Nanobody design against a bacterial DUF6883 domain-containing protein

The target is a DUF6883 domain-containing protein from bacteria, or possibly one domain of it: MKIPEDAIIADDKLTKYLLIHRPEDDKSKFLGLAGFDVSCADSLRDELRALAARVDAVEDGVNSQGTYYLVRGAITGPNGRSLKVVTVWIHLQADGSYRFVTLKPDKSRQP

The starting nanobody, numbered sequentially along its chain, is: EVQLVESGGGLVQAGGSLRLSCVASGINIEDSYMAWYRQPPGNERDWVATIVRGSISYADSVKGRFTVSRDNAKNTLYLQMNSLEPEDTATYYCWDLILDIWGQGTLVTVSS

Predicted structure:
Amino acid sequence: MKIPEDAIIADDKLTKYLLIHRPEDDKSKFLGLAGFDVSCADSLRDELRALAARVDAVEDGVNSQGTYYLVRGAITGPNGRSLKVVTVWIHLQADGSYRFVTLKPDKSRQP
Amino acid sequence: EVQLVESGGGLVQAGGSLRLSCVASGINIEDSYMAWYRQPPGNERDWVATIVRGSISYADSVKGRFTVSRDNAKNTLYLQMNSLEPEDTATYYCWDLILDIWGQGTLVTVSS
């Protein structure tokens, strides 16, 4: 199963959370290794959507908000470098939509 | 319908304290990712703190002075603000990072 093409990737998630520099919980430092910054929010959105379109989602849990899914793979930044990521998505119970939640570096070891 | 409503802002002298509330309806904040942001006059919204599954992180400028907590029975997120300084003057917003929705904000003014 893949995350639907109409899944919501909110502008504020990118520009106010992923791509802002923070002294703590700073995902922008990791994304910046590939050249992503707030001016590149559309490029990041396109890479997240392309990853979700090509890689099957793996169910990662359920709570009162809905069902969580992980999509693992690589995204390529404006400077041509690739980052290995785990992207987190939710299938919301309240309205049945799929939404992008967050990402983190994929540091997992493969068997 | 999901709503976030902030309250508790006001005028306070430097060194004072305020507690902000963010009451959520239509979602269960216990299962959500929540954040506080603030927008100083004439500036962009700045990150203040995030709570994800009980893990809480703070901006350096507020660490040790501000505390995030929540009351799941009241579906309310709190921001306790101590040792307030004029630089803390801003409109404070809560944000649900699952639904990407903001409250309307509550104004905090800290006078010298």
């Amino acid at each position: 199963m893949k995350i639907p093409e109409d899944a919501i990737i909110a502008d504020d998630k990118l520009t106010k959370y992923l791509l802002i520099h923070r002294p703590e919980d700073d995902k922008s430092k990791f994304l910046g290794l590939a050249g992503f910054d707030v001016s590149c929010a559309d490029s990041l959105r396109d890479e997240l959507r392309a990853l979700a379109a090509r890689v099957d989602a793996v169910e990662d849990g359920v709570n009162s908000q809905g069902t969580y899914y992980l999509v693992r793979g690589a995204i390529t930044g404006p400077n041509g470098r690739s980052l290995k990521v785990v992207t987190v998505w939710i299938h919301l119970q309240a309205d049945g939509s799929y939404r992008f939640v967050t990402l983190k570096p994929d540091k997992s070891r493969q068997p | 319908e999901v709503q976030l409503v902030e309250s508790g802002g006001g005028l306070v002298q430097a060194g004072g304290s305020l507690r902000l509330s963010c009451v959520a309806s239509g979602i269960n904040i216990e299962d959500s990712y929540m954040a506080w942001y603030r927008q100083p006059p004439g500036n962009e919204r700045d990150w203040v703190a995030t709570i994800v599954r009980g893990s809480i992180s703070y901006a350096d400028s507020v660490k040790g002075r501000f505390t995030v907590s929540r009351d799941n029975a009241k579906n309310t997120l709190y921001l306790q603000m101590n040792s307030l300084e004029p630089e803390d003057t801003a409109t404070y917003y809560c944000w649900d990072l699952i639904l990407d929705i903001w409250g309307q904000g509550t104004l905090v003014t800290v006078s010298s």

Nothing here rests on binding measurements; every structure and every effect is a prediction.

1. What does Y58N+D100N do to the starting nanobody, our first template? The pair is predicted to bind far more weakly. In CDR3, Asp100 rests against the target's Ala10 and Lys13 and forms a salt bridge with the lysine, whereas neutral Asn100 keeps only Ala10. Position 58 in CDR2 merely grazes the target, at Glu24 before and Pro23 after. The lost charge pair is the likelier cause, though this step cannot separate the two changes.

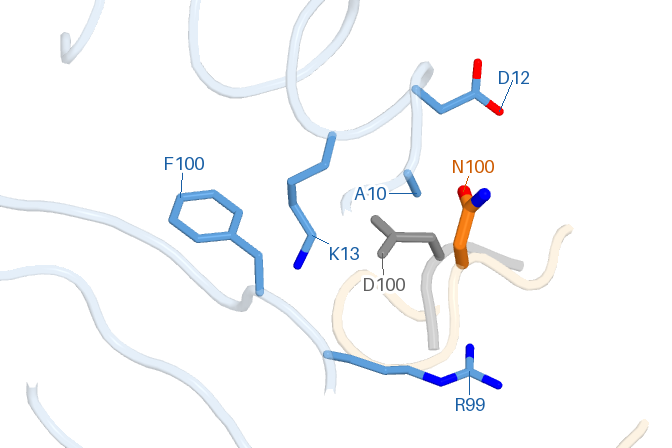
D100N is shown near the target's Ala10, Lys13 and Arg99, with the old side chain gray, the new one orange and target residues blue. In every panel, a dashed line is a polar contact in that particular model; a bond that most other predictions lack is treated as absent in the text.

2. How does D100Q fare on its own? It ranks far lower, and the model cannot place the variant with confidence. Glutamine is longer than aspartate and has no charge to pair with the target's Lys13. That suggests a need for a short acidic side chain, although there are no reliable new contacts to check. Asp100 stays.

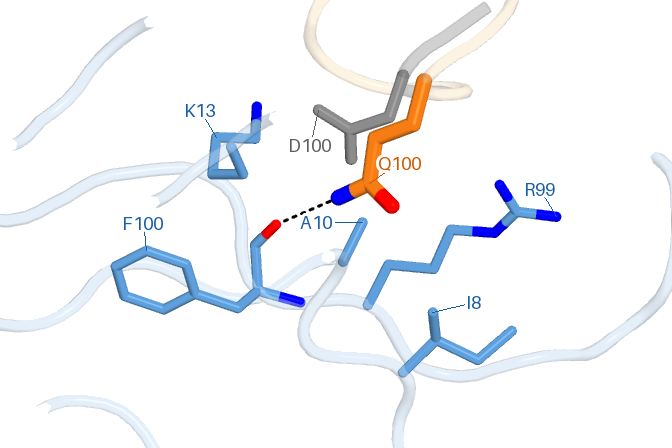
D100Q is shown with the target's Ala10, Lys13 and Arg99.

3. What about V52T, in CDR2? Predicted binding is weaker, so the template keeps Val52. Threonine has much the same shape, with a hydroxyl in place of a methyl group. Neither residue makes lasting contact with the target, which leaves the loss unexplained.

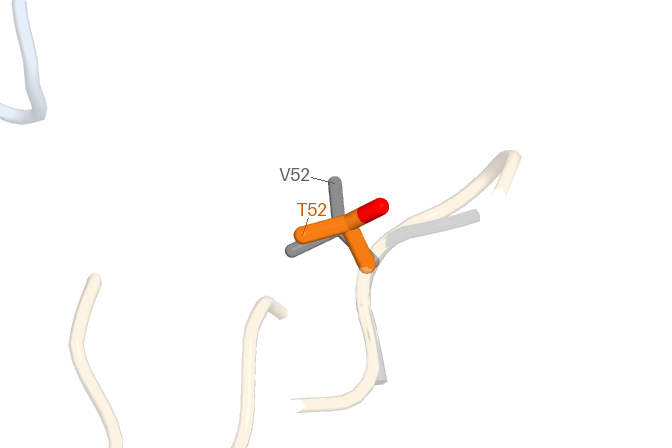
V52T is shown with no target residue close enough to draw.

4. What happens with Y58L+D96F? The combination is predicted to be strongly deleterious and is dropped. Leu58 just brushes the target's Pro23. In CDR3, Phe96 presses against the target's Gln65, which Asp96 hardly reached. The binder's Asn28, Tyr33 and Leu97 gain contacts, but its Asp31 loses packing against the target's Asn63 and hydrogen bonds to Ser64. The bulky ring may unsettle the neighboring CDR1, though neither change is tested alone.

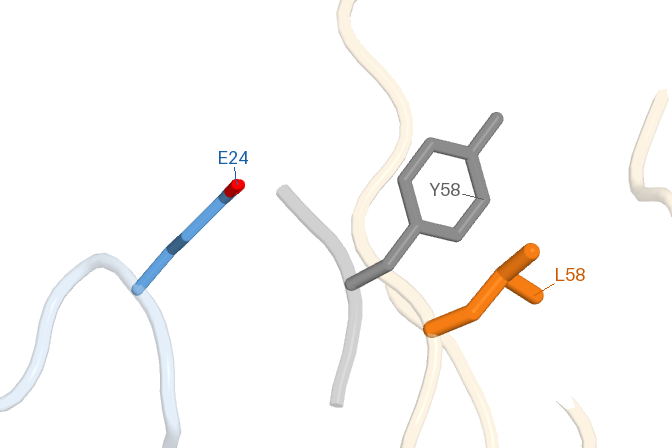
Y58L is shown beside the target's Glu24.

5. How does the model respond to S57G? The change is predicted to be neutral. Ser57 in CDR2 lies against the target's Glu24, while glycine, lacking a side chain, scarcely meets it. The serine's contact therefore seems to contribute little. The template is unchanged.

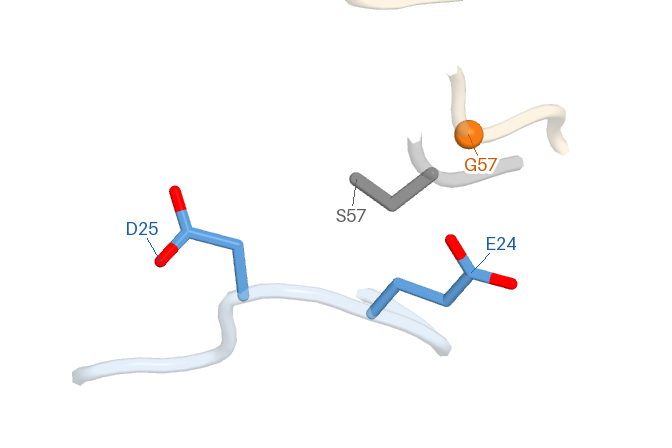
S57G is shown near the target's Glu24 and Asp25.

6. What does L99W do in CDR3? The variant is predicted to bind more tightly and becomes the template. Leu99 touches the target's Leu92 and makes a backbone hydrogen bond to the target's Arg99. Tryptophan keeps both and extends to Ala94 and Asp95 in the adjoining target loop. Its broad double ring plausibly covers surface that leucine leaves exposed.

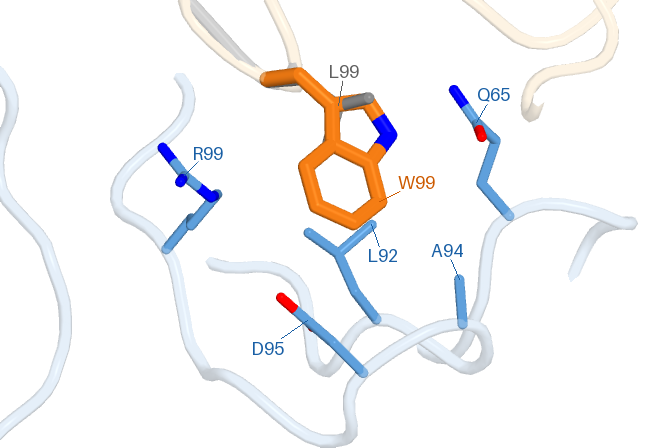
L99W is shown with the target's Leu92, Ala94, Asp95 and Arg99.

7. With Trp99 in place, what is the effect of Y33F? It ranks about level with the template, which keeps Tyr33. Without the hydroxyl, this CDR1 ring still meets the target's Val101 and also reaches Tyr17. The binder's Leu97 gains packing against the target's Lys13, and Trp99 a hydrogen bond to Gln65. The hydroxyl appears dispensable, and the added contacts bring no clear predicted benefit.

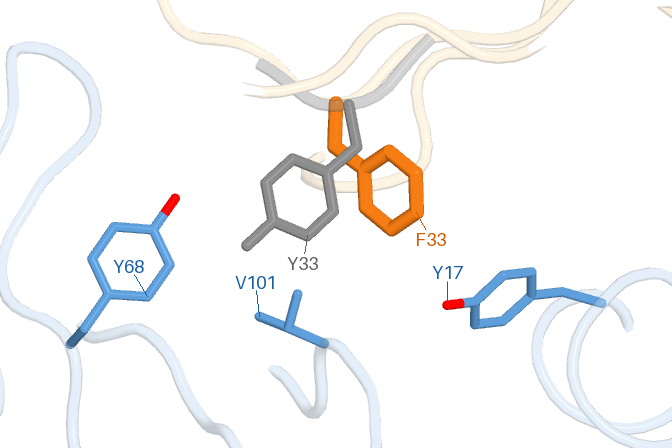
Y33F is shown among the target's Tyr17, Tyr68 and Val101.

8. How does T50R play out in CDR2? The variant is less likely to bind, by the model, and is set aside. Thr50 only skims the target's Arg22. The long arginine forms a salt bridge with the target's Asp25, but also brings its positive charge close to Arg22. Repulsion between the two arginines may outweigh the new pairing.

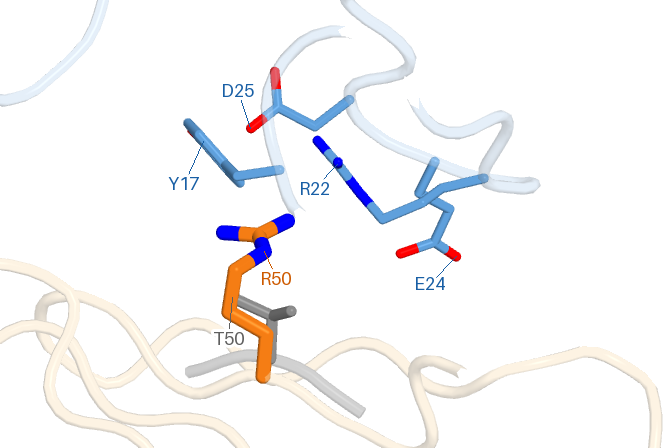
T50R is shown with the target's Arg22, Glu24 and Asp25.

9. What follows from I98V in CDR3? Predicted binding is much weaker, and Ile98 remains. Isoleucine spans Ile90 and Val101, both on target strands, while valine, one carbon smaller, reaches only Ile90. The binder's Asp100 also stops packing against the target's Lys13, although Trp99 gains a hydrogen bond to Gln65. This hydrophobic patch seems to demand a close fit.

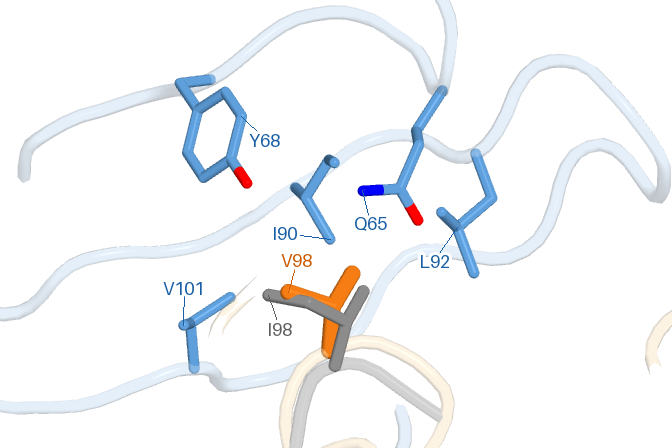
I98V is shown with the target's Ile90, Leu92 and Val101.

10. And L97D, one position earlier? It ranks far below the template, with no trustworthy bound arrangement. Leu97 lies against the target's Tyr17 and hydrogen-bonds through its backbone to Lys13. Aspartate would put a charge where a nonpolar side chain met an aromatic ring, and the cost of shielding that charge from water may explain the result. Leu97 is retained.

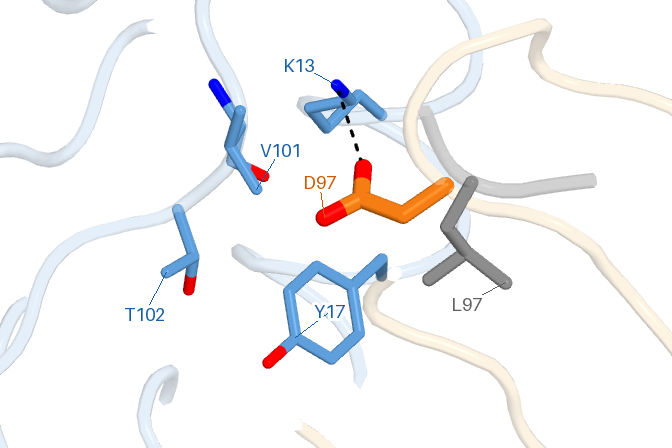
L97D is shown near the target's Lys13, Tyr17 and Val101.

11. How does W99H compare with the template? It is predicted to bind more weakly, so Trp99 stays. Histidine preserves the contact with the target's Leu92 and the backbone bond to Arg99, but falls short of Ala94 and Asp95. The binder's Asp100 loses its packing against the target's Lys13, while Asn28 and Asp31 pick up contacts with Gln65. The smaller, more polar ring probably covers too little of this site.

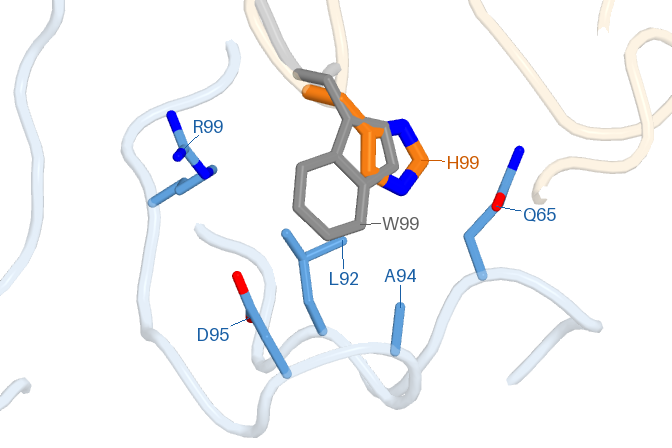
W99H is shown with the target's Leu92, Ala94, Asp95 and Arg99.

12. What comes of D31S+I98Y? The variant is much less likely to bind, by the model, and its placement is uncertain, so it is not kept. In the template, Asp31 of CDR1 packs against the target's Asn63 and hydrogen-bonds to Ser64, while Ile98 fits against Ile90 and Val101. Serine could weaken the polar network, and tyrosine could crowd the hydrophobic patch. Either or both may be responsible.

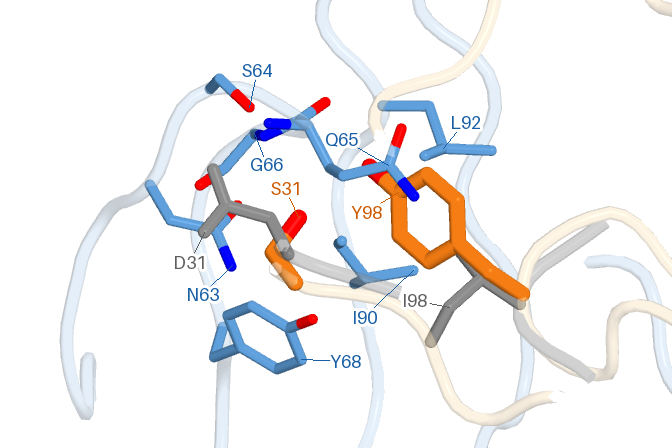
I98Y and D31S, laid onto the template's pose, are shown near the target's Asn63, Ser64, Ile90 and Leu92.

13. Where does I27V+S57T stand? It ranks higher, and both changes join Trp99 in the template. In CDR1, Val27 has only a glancing contact with the target's Gln65, as Ile27 did. In CDR2, Thr57 sits against the target's Glu24, as Ser57 did. These unchanged contacts do not account for the gain, and neither change can take the credit alone.

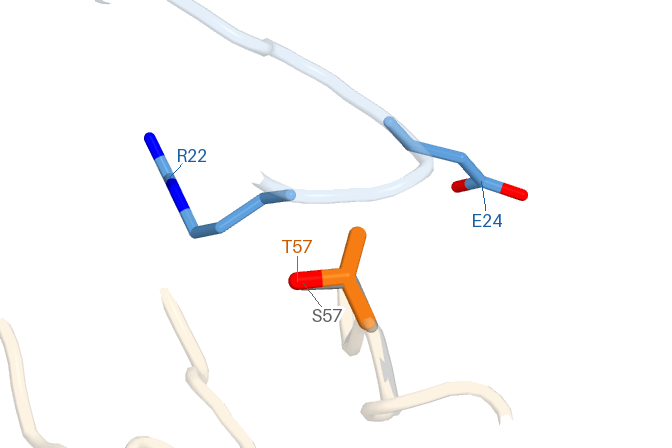
S57T is shown beside the target's Arg22 and Glu24.

14. What does Y33F do on this template? Predicted binding is essentially unchanged, and Tyr33 stays. This time the ring trades the target's Val101 for Tyr17, and the binder's Leu97 again gains packing against the target's Lys13. Together with step 7, this suggests that either aromatic residue serves here.

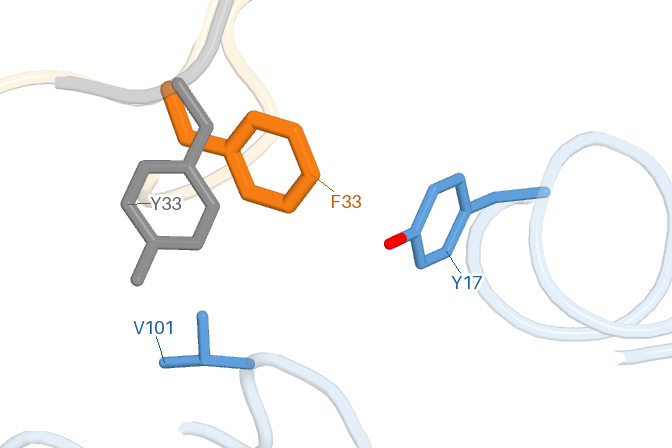
Y33F is shown with the target's Tyr17 and Val101.

15. What is the result of D31T+D100T? The pair is predicted to be deleterious and is not adopted. Thr31 keeps a hydrogen bond to the target's Ser64 and adds a backbone bond to Gln65, but loses Asn63. Thr100 still touches the target's Ala10 and Lys13, without the salt bridge. New contacts from the binder's Arg45, Ile98 and Trp99 evidently do not compensate. The missing charge fits steps 1 and 2, though the change at 31 may contribute too.

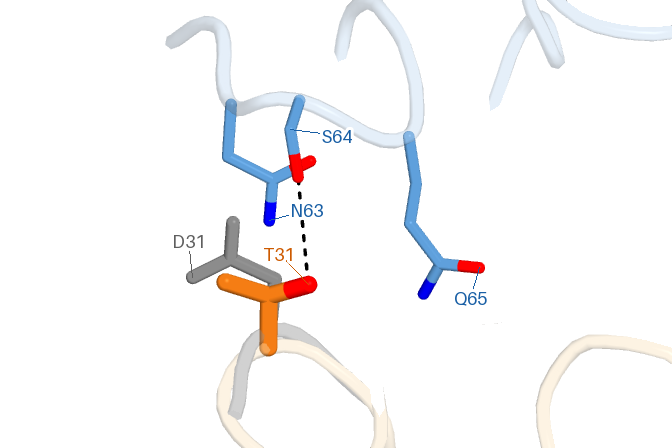
D31T is shown with the target's Asn63, Ser64 and Gln65.

16. How does W99Y turn out? The variant is predicted to bind far more weakly, and the template keeps Trp99. Tyrosine holds on to the target's Leu92 and Ala94 and the backbone bond to Arg99, but misses Asp95. The binder's Asp100 again loses its packing against the target's Lys13. Tryptophan's reach may be what sets it apart, yet the contacts do not explain why tyrosine suffers a larger drop than histidine.

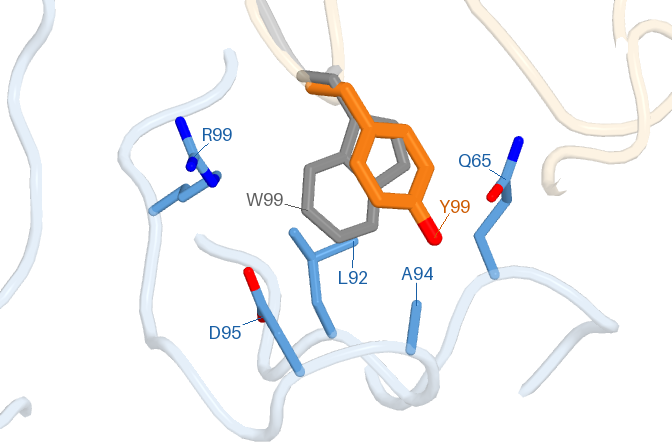
W99Y is shown with the target's Leu92, Ala94, Asp95 and Arg99.

The best design overall is the template from step 13, carrying I27V+S57T+L99W. It ranks far above the starting nanobody, and its interface is predicted with confidence.

Its sequence is: EVQLVESGGGLVQAGGSLRLSCVASGVNIEDSYMAWYRQPPGNERDWVATIVRGSITYADSVKGRFTVSRDNAKNTLYLQMNSLEPEDTATYYCWDLIWDIWGQGTLVTVSS

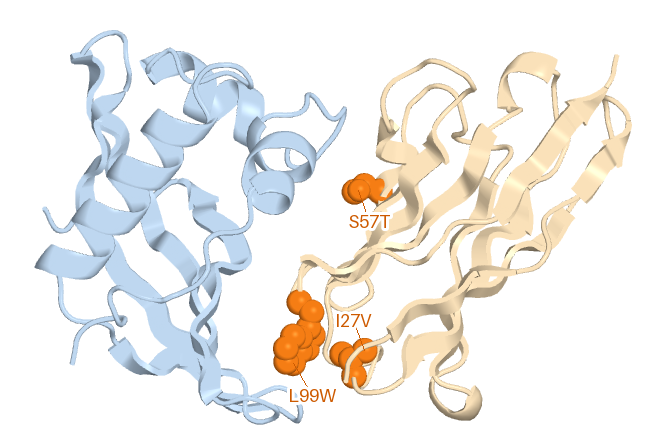
The final complex is shown with the target pale blue, the binder pale orange and the side chains changed by I27V+S57T+L99W as orange spheres.

For this target, the predictions favor a closely fitted CDR3: nonpolar Leu97 against the target's Tyr17, Ile98 across Ile90 and Val101, broad Trp99 over Leu92, Ala94 and Asp95, and acidic Asp100 paired with Lys13. In CDR1, they favor an aromatic ring at 33 and, less certainly, Asp31 facing the target's Asn63 and Ser64. Val27 and Thr57 are supported only as a pair.

Other modelled contacts were never varied. The binder's Trp95, Trp102 and Tyr37 lie along the target helix spanning Asp12 to Tyr17. Its framework residues Trp47, Asp60 and Lys63 meet the target loop from Ile20 to Glu24, with Lys63 forming a salt bridge to Glu24.

The predictions argue against removing the charge at binder position 100, putting aspartate at 97, shortening Ile98, using a smaller ring at 99, placing arginine at 50 beside the target's Arg22, or replacing Val52 with threonine. Variants that also altered Tyr58, Asp96 or Asp31 ranked lower, but those changes were never isolated.